The binder covers a patch of helix, strand and loop on an SgcJ/EcaC family oxidoreductase from Acinetobacter. All structures and binding outcomes here come from computational prediction, with no assay behind them.

Target sequence: MAKATVPEQIPYLFQTAWNEHDIAGFASLFCKDASFVNRFGHYVKGIKEIVALHRPIHETIYRDSTLQNEIIELSPITDEVVIIHFWSRLTAGLAHPAGVHQVDTLILAVLCKQNGSWLIRALENVTLTNPRTGEAILRDN

Starting binder, a 74-residue minibinder: MSLKQKFFKRAIKATKRAGESHRELVKFAKKNGLDEDESIGALLMVMKHAIHDSLQVLKRKKRKVKEKEEKENS

Predicted complex (target, then binder):
């Protein structure tokens, strides 16, 4: 798995690992003790738990899914710590019981430099939602 | 209301009921420590994705059918 030498590579590497359904490559993007919050608010910590959160859906309903990510902003905090915000569009395929559809989310990730590489220390994933109705919406472009 | 609109209305109601049943199953699993079992945890998680996403897609499809039929009647 390619390593991120600059922090803005992380959304792309995340997308690539997801689209290849490469769980080991996906896990390699995270710090050992990273926290992850999925779009349902399920909080986990550590590589083992992050893999447990993702492997079953990549083997079943998302095995033919893709992500398409777009950076919003990179916010340097220190030379070794960066916050990044990016849009993420999940396209589910025919493996999903709901059929082909999209889910738009906004991801905040805290990135840390370790041994010359950038890794995800914390990630939170928020579904774009109509605040009046609570329903999931798609981003207009 | 067209047959398509009636179908989506019924499908949304059925999917909401499935969501309620799934929440009760999750409560049972947590109360008894079963959610920590890898196989059971994975099943509960996949069910959550399937039910939630199906509800959102059904709501979108119902809205699109209603909008299309309103344009045809104007």
């Amino acid at each position: 798995m390619a390593k991120a030498t600059v922090p803005e590579q992380i959304p792309y590497l995340f997308q690539t690992a997801w689209n290849e359904h490469d769980i080991a490559g996906f896990a390699s993007l995270f710090c050992k003790d990273a926290s992850f919050v999925n779009r349902f608010g399920h909080y986990v910590k550590g590589i083992k738990e992050i893999v447990a959160l993702h492997r079953p859906i990549h083997e079943t309903i998302y095995r033919d899914s893709t992500l398409q990510n777009e950076i919003i902003e990179l916010s340097p905090i220190t030379d070794e710590v960066v916050i990044i915000h990016f849009w993420s569009r999940l396209t589910a395929g025919l493996a999903h019981p709901a059929g082909v559809h999209q889910v738009d989310t906004l991801i905040l990730a805290v990135l840390c430099k370790q041994n010359g590489s950038w890794l995800i220390r914390a990630l939170e994933n928020v579904t774009l939602t109509n605040p009046r109705t609570g329903e999931a919406i798609l981003r207009d472009n | 209301m067209s047959l398509k609109q009636k179908f989506f209305k019924r499908a949304i109601k059925a999917t909401k009921r499935a969501g309620e049943s799934h929440r009760e199953l999750v409560k049972f699993a947590k109360k008894n420590g079963l959610d920590e079992d890898e196989s059971i945890g994975a099943l509960l998680m996949v069910m959550k994705h399937a039910i939630h996403d199906s509800l959102q897609v059904l709501k979108r499809k119902k809205r699109k059918v209603k909008e299309k039929e309103e344009k045809e009647n104007s």

The binder's second helix runs from a helical, largely nonpolar stretch of the target (Leu53, Pro56, Ile57), past its Arg39, Phe40, Tyr62 and His96, to its Glu135–Leu138 loop. Mutations always refer to the binder. Each candidate is built on and compared with the reference, the best design up to that point.

## Candidate 1

The mutation p.Lys59Leu replaces a lysine that rests against target Glu135. It is predicted to render the binder more potent than the starting design, and this candidate becomes the reference. Leucine lies against the same glutamate, so the contacts do not explain the gain. The lysine forms no salt bridge, and a nonpolar group may simply suit the glutamate's aliphatic stem.

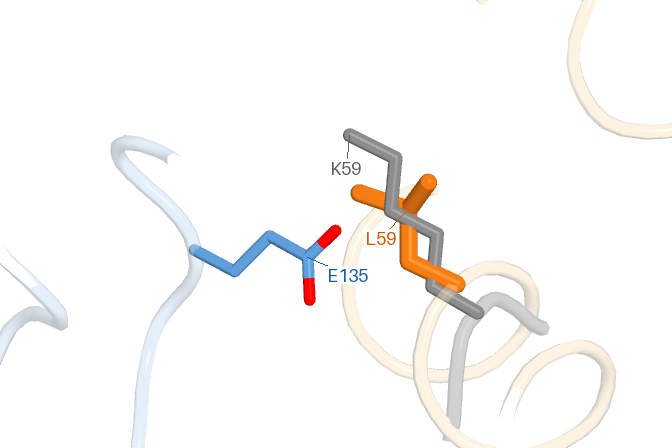
The p.Lys59Leu site beside target Glu135, with the old side chain gray, the new one orange and target residues blue. The close-ups each come from a single predicted structure, whose polar contacts are dashed; the text follows the consensus of the predictions, so the two can differ.

## Candidate 2

In p.Ser54Ile, the outgoing serine only grazes target Pro97 and Ala98. With this mutation, the modelled complex is about as stable as before, and the reference stands. Isoleucine settles against both residues, but covering this small nonpolar patch apparently adds little here.

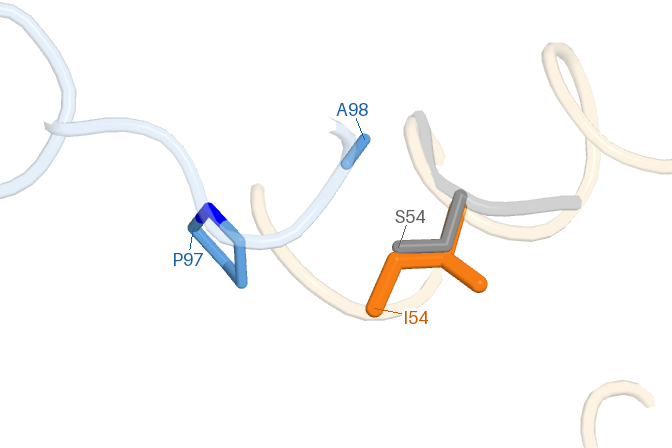
Close-up of p.Ser54Ile with target Pro97 and Ala98.

## Candidate 3

In p.His49Met/p.Val65Leu, the histidine contacts target Phe40, Ile57, Ile61 and Tyr62 and hydrogen-bonds to the tyrosine, while the valine makes no lasting contact. Predicted affinity improves, and both mutations enter the reference.

Met49 retains Phe40 and Ile57, and Leu65 stays clear of the target. Binder Met45 gains target Pro56, Arg63 reaches target Glu135, and Arg60 recovers its starting hydrogen bond to the target's Gln102 backbone; binder Lys48 leaves Phe40. Flexible, nonpolar methionine may seat the helix better, although neither mutation is tested alone.

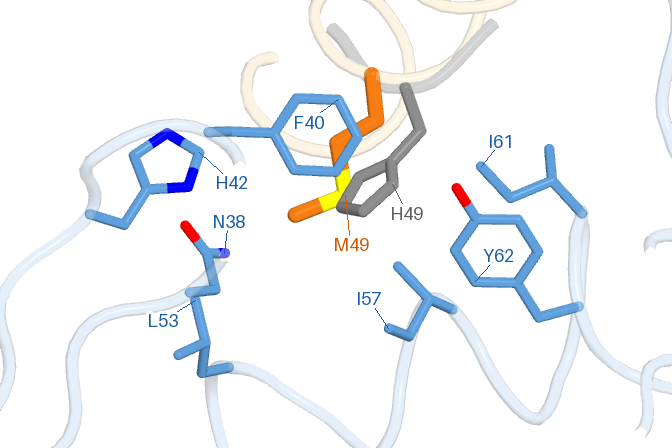
The p.His49Met site among target residues including Phe40, Ile57, Ile61 and Tyr62.

## Candidate 4

The mutations p.Met49Gln/p.Ala50Leu/p.Arg60His alter the methionine on target Phe40 and Ile57, the alanine on Pro97, and the arginine that bonds to the Gln102 backbone and lies on Leu138. The computed outcome is strongly negative for binding.

Gln49 keeps only Phe40, Leu50 still meets Pro97, His60 holds no stable contact, and binder Arg63 leaves Glu135. A polar amide in a nonpolar site and the shorter reach of histidine are both plausible causes.

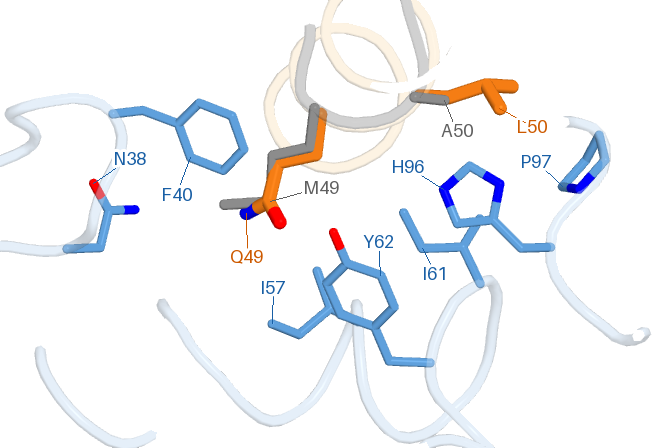
Close-up of p.Met49Gln/p.Ala50Leu near target Phe40, Ile57 and Pro97.

## Candidate 5

The mutation p.Asp53Gln changes an aspartate that forms a salt bridge with target Arg39, hydrogen-bonds to Tyr62 and His96, and rests on the latter. Once it is introduced, the binder is predicted to be much weaker. No reliable bound arrangement emerges. Glutamine is both neutral and longer, and either difference could upset this polar network.

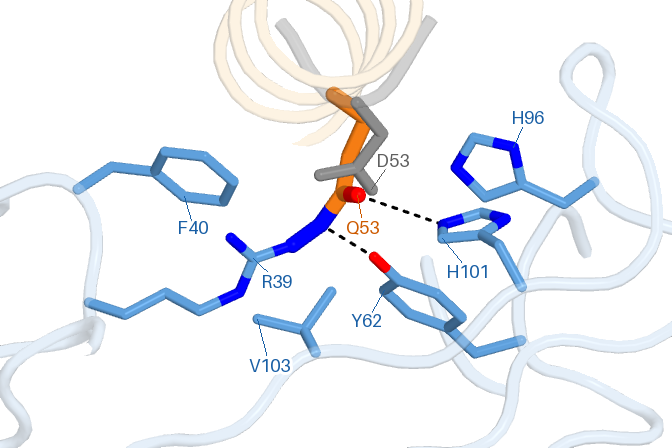
The p.Asp53Gln site with target Arg39, Tyr62 and His96.

## Candidate 6

In p.Lys48Phe/p.Asp53Glu, the lysine brushes target His42 and the aspartate engages Arg39, Tyr62 and His96. The pair is expected to make the binder far less potent than the reference.

Glu53 nevertheless preserves the salt bridge and hydrogen bonds, Phe48 lies against target Phe40 and His42, and Met49 adds Ile61 and Tyr62. Further along, binder Gln56 stops packing against Ala136 and Arg63 leaves Glu135. The longer acid or the bulky ring may displace the helix, so added contacts need not mean a better fit.

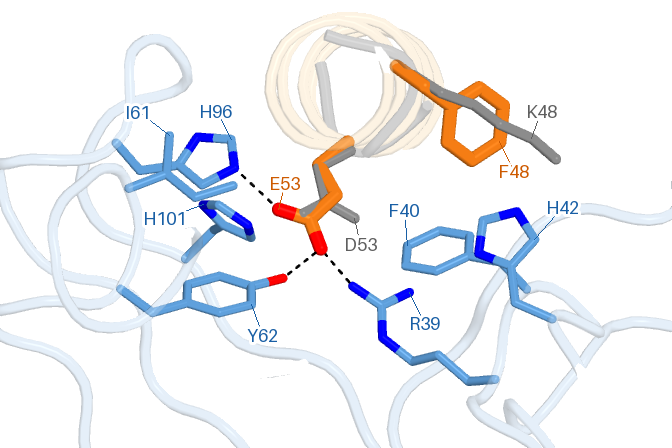
Close-up of p.Lys48Phe/p.Asp53Glu with target Arg39, Phe40, His42, Tyr62 and His96.

## Candidate 7

The mutations p.Met49Leu/p.Val57Tyr replace the methionine on target Phe40 and Ile57 and the valine on Ala98 and His101. Assuming the binder acquires both, the predicted complex is much less stable. The binder cannot be placed with confidence. Branched leucine may fit where methionine does only poorly, or tyrosine may be too large for the valine's site.

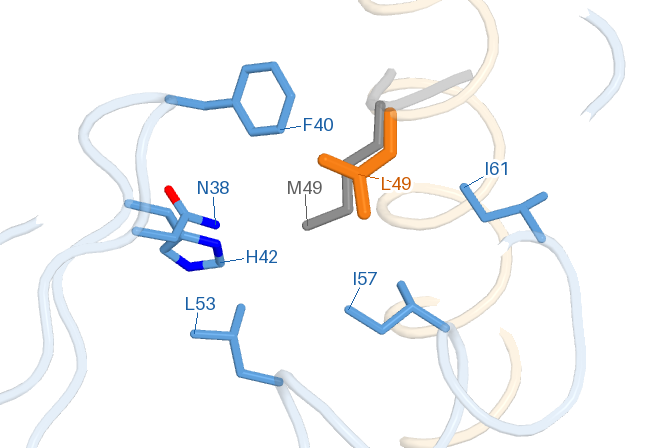
The p.Met49Leu site near target Phe40, His42 and Ile57.

## Candidate 8

In p.Gln56Phe/p.Leu59Phe/p.Arg60Met, the glutamine lies on target Ala136 and bonds to its backbone, the leucine now only skims Glu135, and the arginine holds Gln102 and Leu138. For this variant, computed affinity declines steeply, and the binding mode is uncertain. Neither Phe56 nor Met60 can donate a side-chain hydrogen bond to the target backbone, which may release this end of the helix.

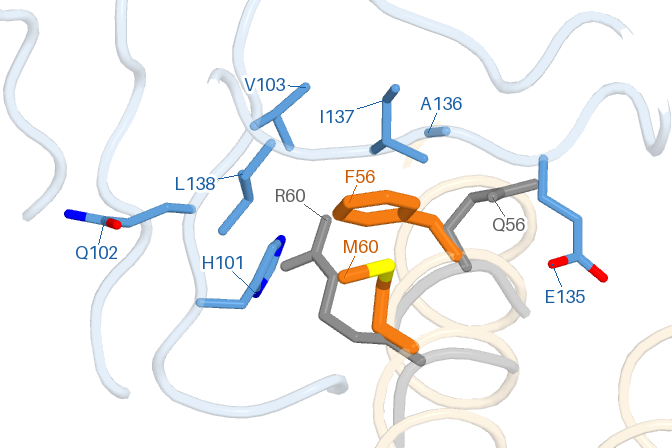
Close-up of p.Gln56Phe/p.Arg60Met with target Gln102, Ala136 and Leu138.

## Candidate 9

The mutations p.Met45Ala/p.Ala50Gln/p.Arg60Glu affect residues that contact target Leu53 and Pro56, Pro97, and Gln102 and Leu138, respectively. Against the reference, the computed result is sharply unfavorable for binding, with no dependable model of the complex. Lost nonpolar bulk at 45, a polar group beside the proline and a reversed charge at 60 could each contribute.

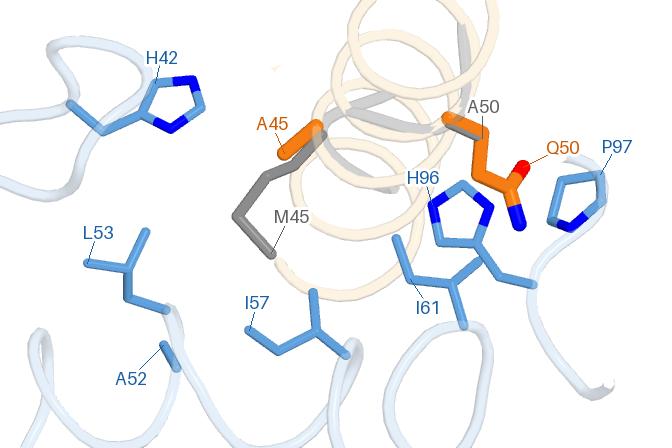
The p.Met45Ala/p.Ala50Gln variant laid onto the earlier design's pose, near target Leu53, Ile57 and Pro97.

## Candidate 10

In p.Glu38Ala/p.His52Tyr, the glutamate is in marginal contact with target Lys48 and the histidine rests on Phe40. With both introduced, the binder is predicted to be neither appreciably tighter nor weaker, so neither is kept. Ala38 is out of contact, Tyr52 stays on Phe40, and binder Arg63 leaves Glu135. Either ring seems able to cover the phenylalanine.

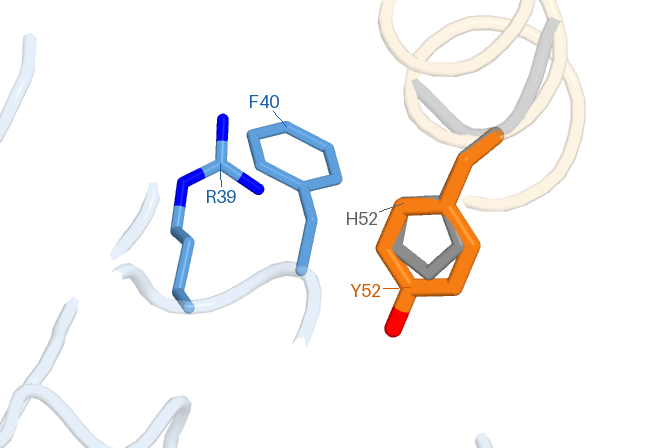
Close-up of p.His52Tyr with target Arg39 and Phe40.

## Candidate 11

The mutation p.Arg17Lys falls in the binder's first helix, at a residue with no persistent target contact. It is expected to leave the binder about equally potent, and the reference is unchanged. Lysine also stays off the target and conserves the charge, which probably explains the indifference.

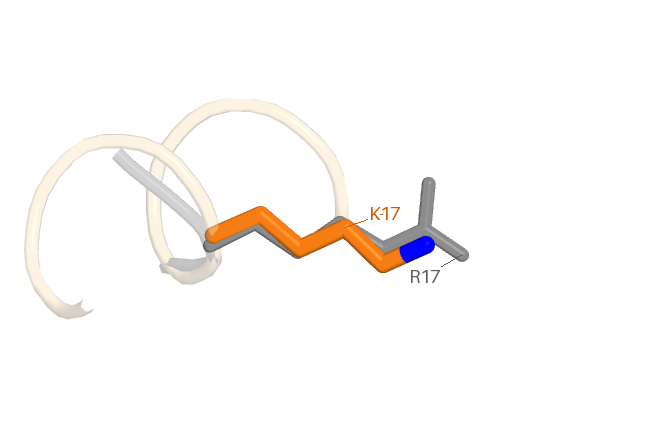
The p.Arg17Lys site, with no target residue near enough to draw.

## Candidate 12

The mutation p.Leu59Phe, here on its own, replaces the leucine that skims target Glu135. The modelled complex is roughly as stable as before, and leucine is retained. Phe59 lies against Glu135 while binder Arg63 loses it. The position appears to accept either nonpolar residue, suggesting that the other mutations account for the loss in candidate 8.

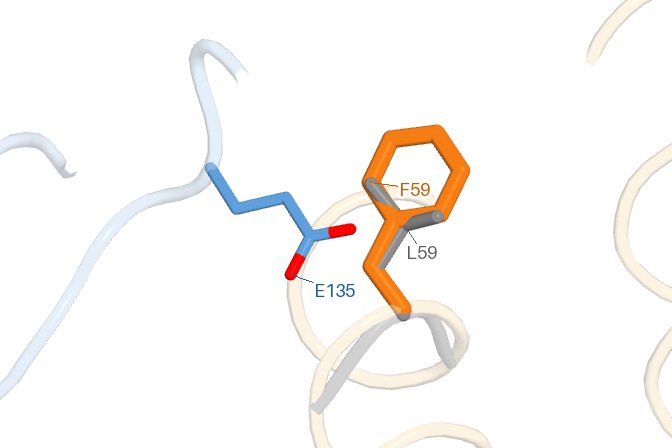
Close-up of p.Leu59Phe beside target Glu135.

## Candidate 13

The pair p.Asp53Ala/p.Arg60Lys changes the aspartate bound to target Arg39, Tyr62 and His96 and the arginine on Gln102 and Leu138. Predicted affinity falls sharply, and no trustworthy pose is found. Alanine cannot make the aspartate's polar bonds, which may be reason enough; whether lysine can replace arginine remains open.

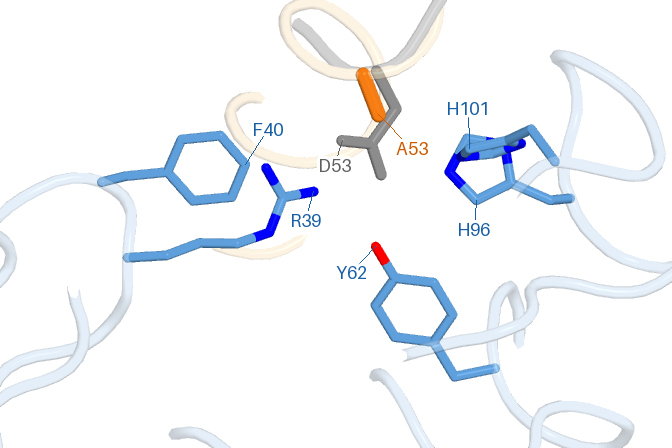
The p.Asp53Ala site with target Arg39, Tyr62 and His96.

## Candidate 14

In p.Ser54Pro/p.Leu59His/p.Arg60Met, the serine lightly touches target Pro97 and Ala98, the leucine skims Glu135, and the arginine engages Gln102 and Leu138. The computed effect on binding is strongly negative, and the binder's placement is unresolved. Proline tends to break a helix and methionine forfeits the bond to Gln102, so the loss cannot be assigned to one mutation.

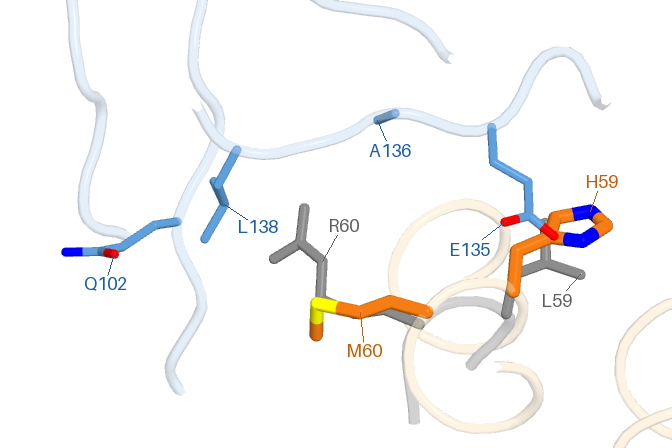
Close-up of p.Leu59His/p.Arg60Met with target Gln102, Glu135 and Leu138.

## Candidate 15

The mutation p.Asp53Asn exchanges the carboxylate facing target Arg39, Tyr62 and His96 for an amide. Once it is made, the binder becomes far weaker in prediction, with no convincing bound geometry. Asparagine is nearly the size of aspartate, so the negative charge probably matters. Candidate 6 suggests that charge alone may not suffice, although it carries a second mutation.

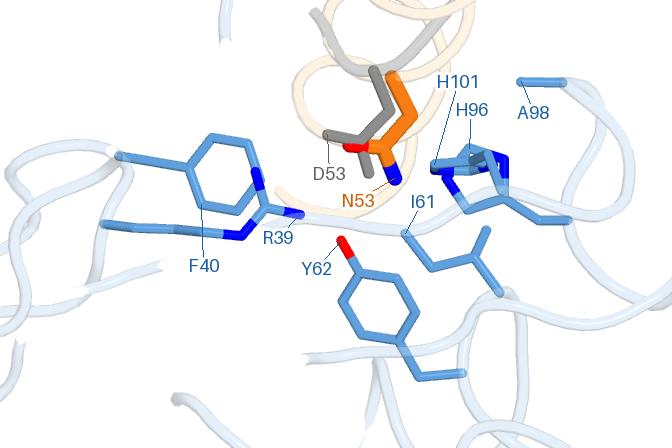
The p.Asp53Asn variant laid onto the earlier design's pose, near target Arg39, Tyr62 and His96.

## Candidate 16

In p.Glu38Lys/p.Met45Phe, the glutamate sits at the edge of contact with target Lys48, and the methionine covers Leu53 and Pro56. The pair is predicted to render the binder much less potent than the reference.

Lys38 brings a like charge close to target Lys48, and Phe45 trades Pro56 for Ile57 while keeping Leu53. Binder Met49 gains Tyr62 and Arg63 loses Glu135. Charge repulsion, a rigid ring that shifts the helix, or both may be responsible.

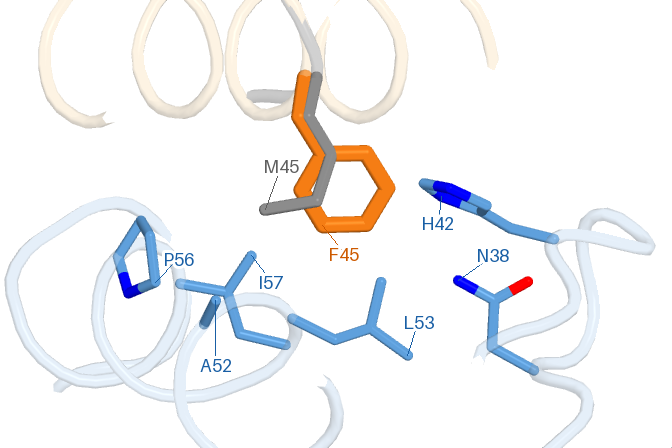
Close-up of p.Met45Phe with target Leu53, Pro56 and Ile57.

## Candidate 17

The mutations p.Met49Leu/p.Val57Leu replace the methionine against target Phe40 and Ile57 and the valine against Ala98 and His101. With them, the complex is expected to be far less stable, and its geometry is uncertain. Both residues remain nonpolar, which points to shape. As in candidate 7, Leu49 comes with a larger residue at 57, so their effects cannot be separated.

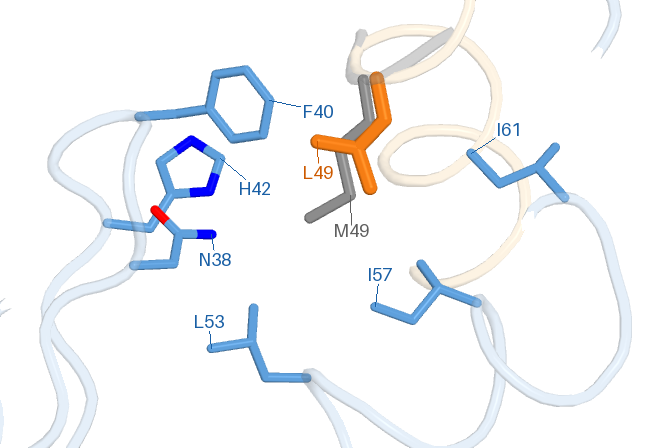
The p.Met49Leu site among target Phe40, Leu53, Ile57 and Ile61.

## Candidate 18

In p.Gly41Ser/p.Lys48Gly/p.Ser54Ile, the glycine has no stable target contact, the lysine brushes target His42, and the serine grazes Pro97 and Ala98. Predicted affinity improves, and this variant becomes the reference.

Ser41 and Gly48 stay out of contact, while Ile54 covers Pro97 and Ala98. Binder Met49 gains His42 and Ala50 loses Pro97. Removing the lysine may let the methionine approach His42. Because Ile54 alone makes little difference in the earlier background of candidate 2, the gain is credited only to the combination.

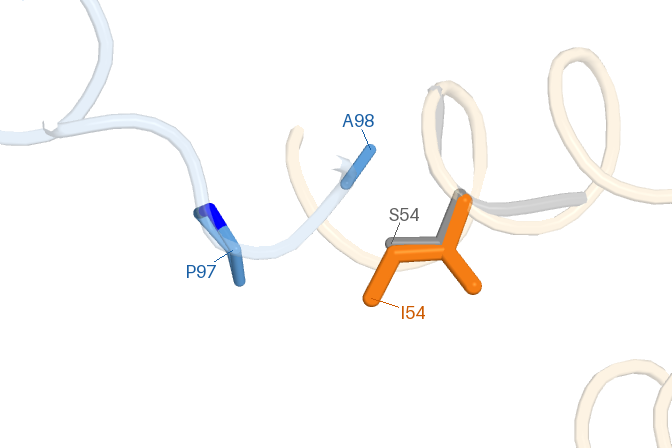
Close-up of p.Ser54Ile against target Pro97 and Ala98.

## The resulting design and what the target favors

Candidate 18 is the best design overall, with a confidently modelled interface and far better predicted binding than the start. It carries p.Gly41Ser/p.Lys48Gly/p.His49Met/p.Ser54Ile/p.Lys59Leu/p.Val65Leu.

Final sequence: MSLKQKFFKRAIKATKRAGESHRELVKFAKKNGLDEDESISALLMVMGMAIHDILQVLLRKKRKLKEKEEKENS

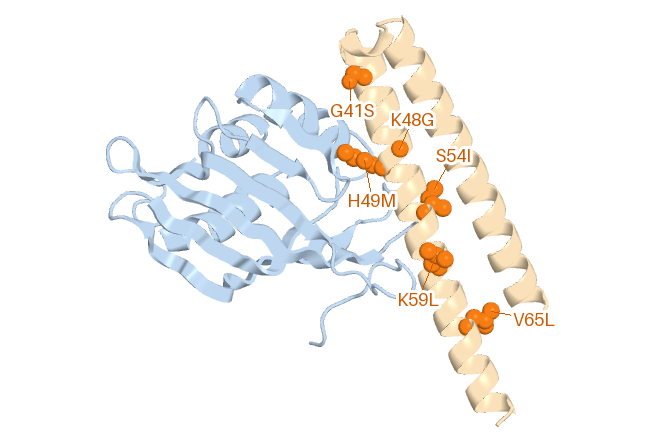
The whole final complex, with the target pale blue, the binder pale orange and side chains that differ from the start as orange spheres.

The predictions most clearly favor aspartate at binder position 53, paired with target Arg39 and hydrogen-bonded to Tyr62 and His96; both neutral amides fare much worse even alone. They also favor hydrogen-bond donors directed at the target backbone, Gln56 to Ala136 and Arg60 to Gln102. Every candidate lacking Arg60 does much worse, though each has other mutations too.

Around these polar anchors, the models favor nonpolar side chains of particular shape: binder Ala42, Met45 and Val46 over target Pro56, with Met45 also on Leu53; Met49 against Phe40, His42 and Ile57; and compact Val57 on Ala98 and His101. Binder position 52 accepts histidine or tyrosine on Phe40, 54 accommodates isoleucine on Pro97 and Ala98, and 59 does better with leucine than lysine, with phenylalanine comparable to leucine. Binder Arg63 forms a salt bridge with target Glu135 in the final model, but earlier candidates lose that contact at little predicted cost.

The predictions argue most firmly against neutralizing binder position 53. On the weaker evidence of combined mutations, they also disfavor glutamate there, phenylalanine at 45 or 48, leucine or glutamine at 49, larger residues at 57, proline within the binding helix, and a positive charge facing target Lys48.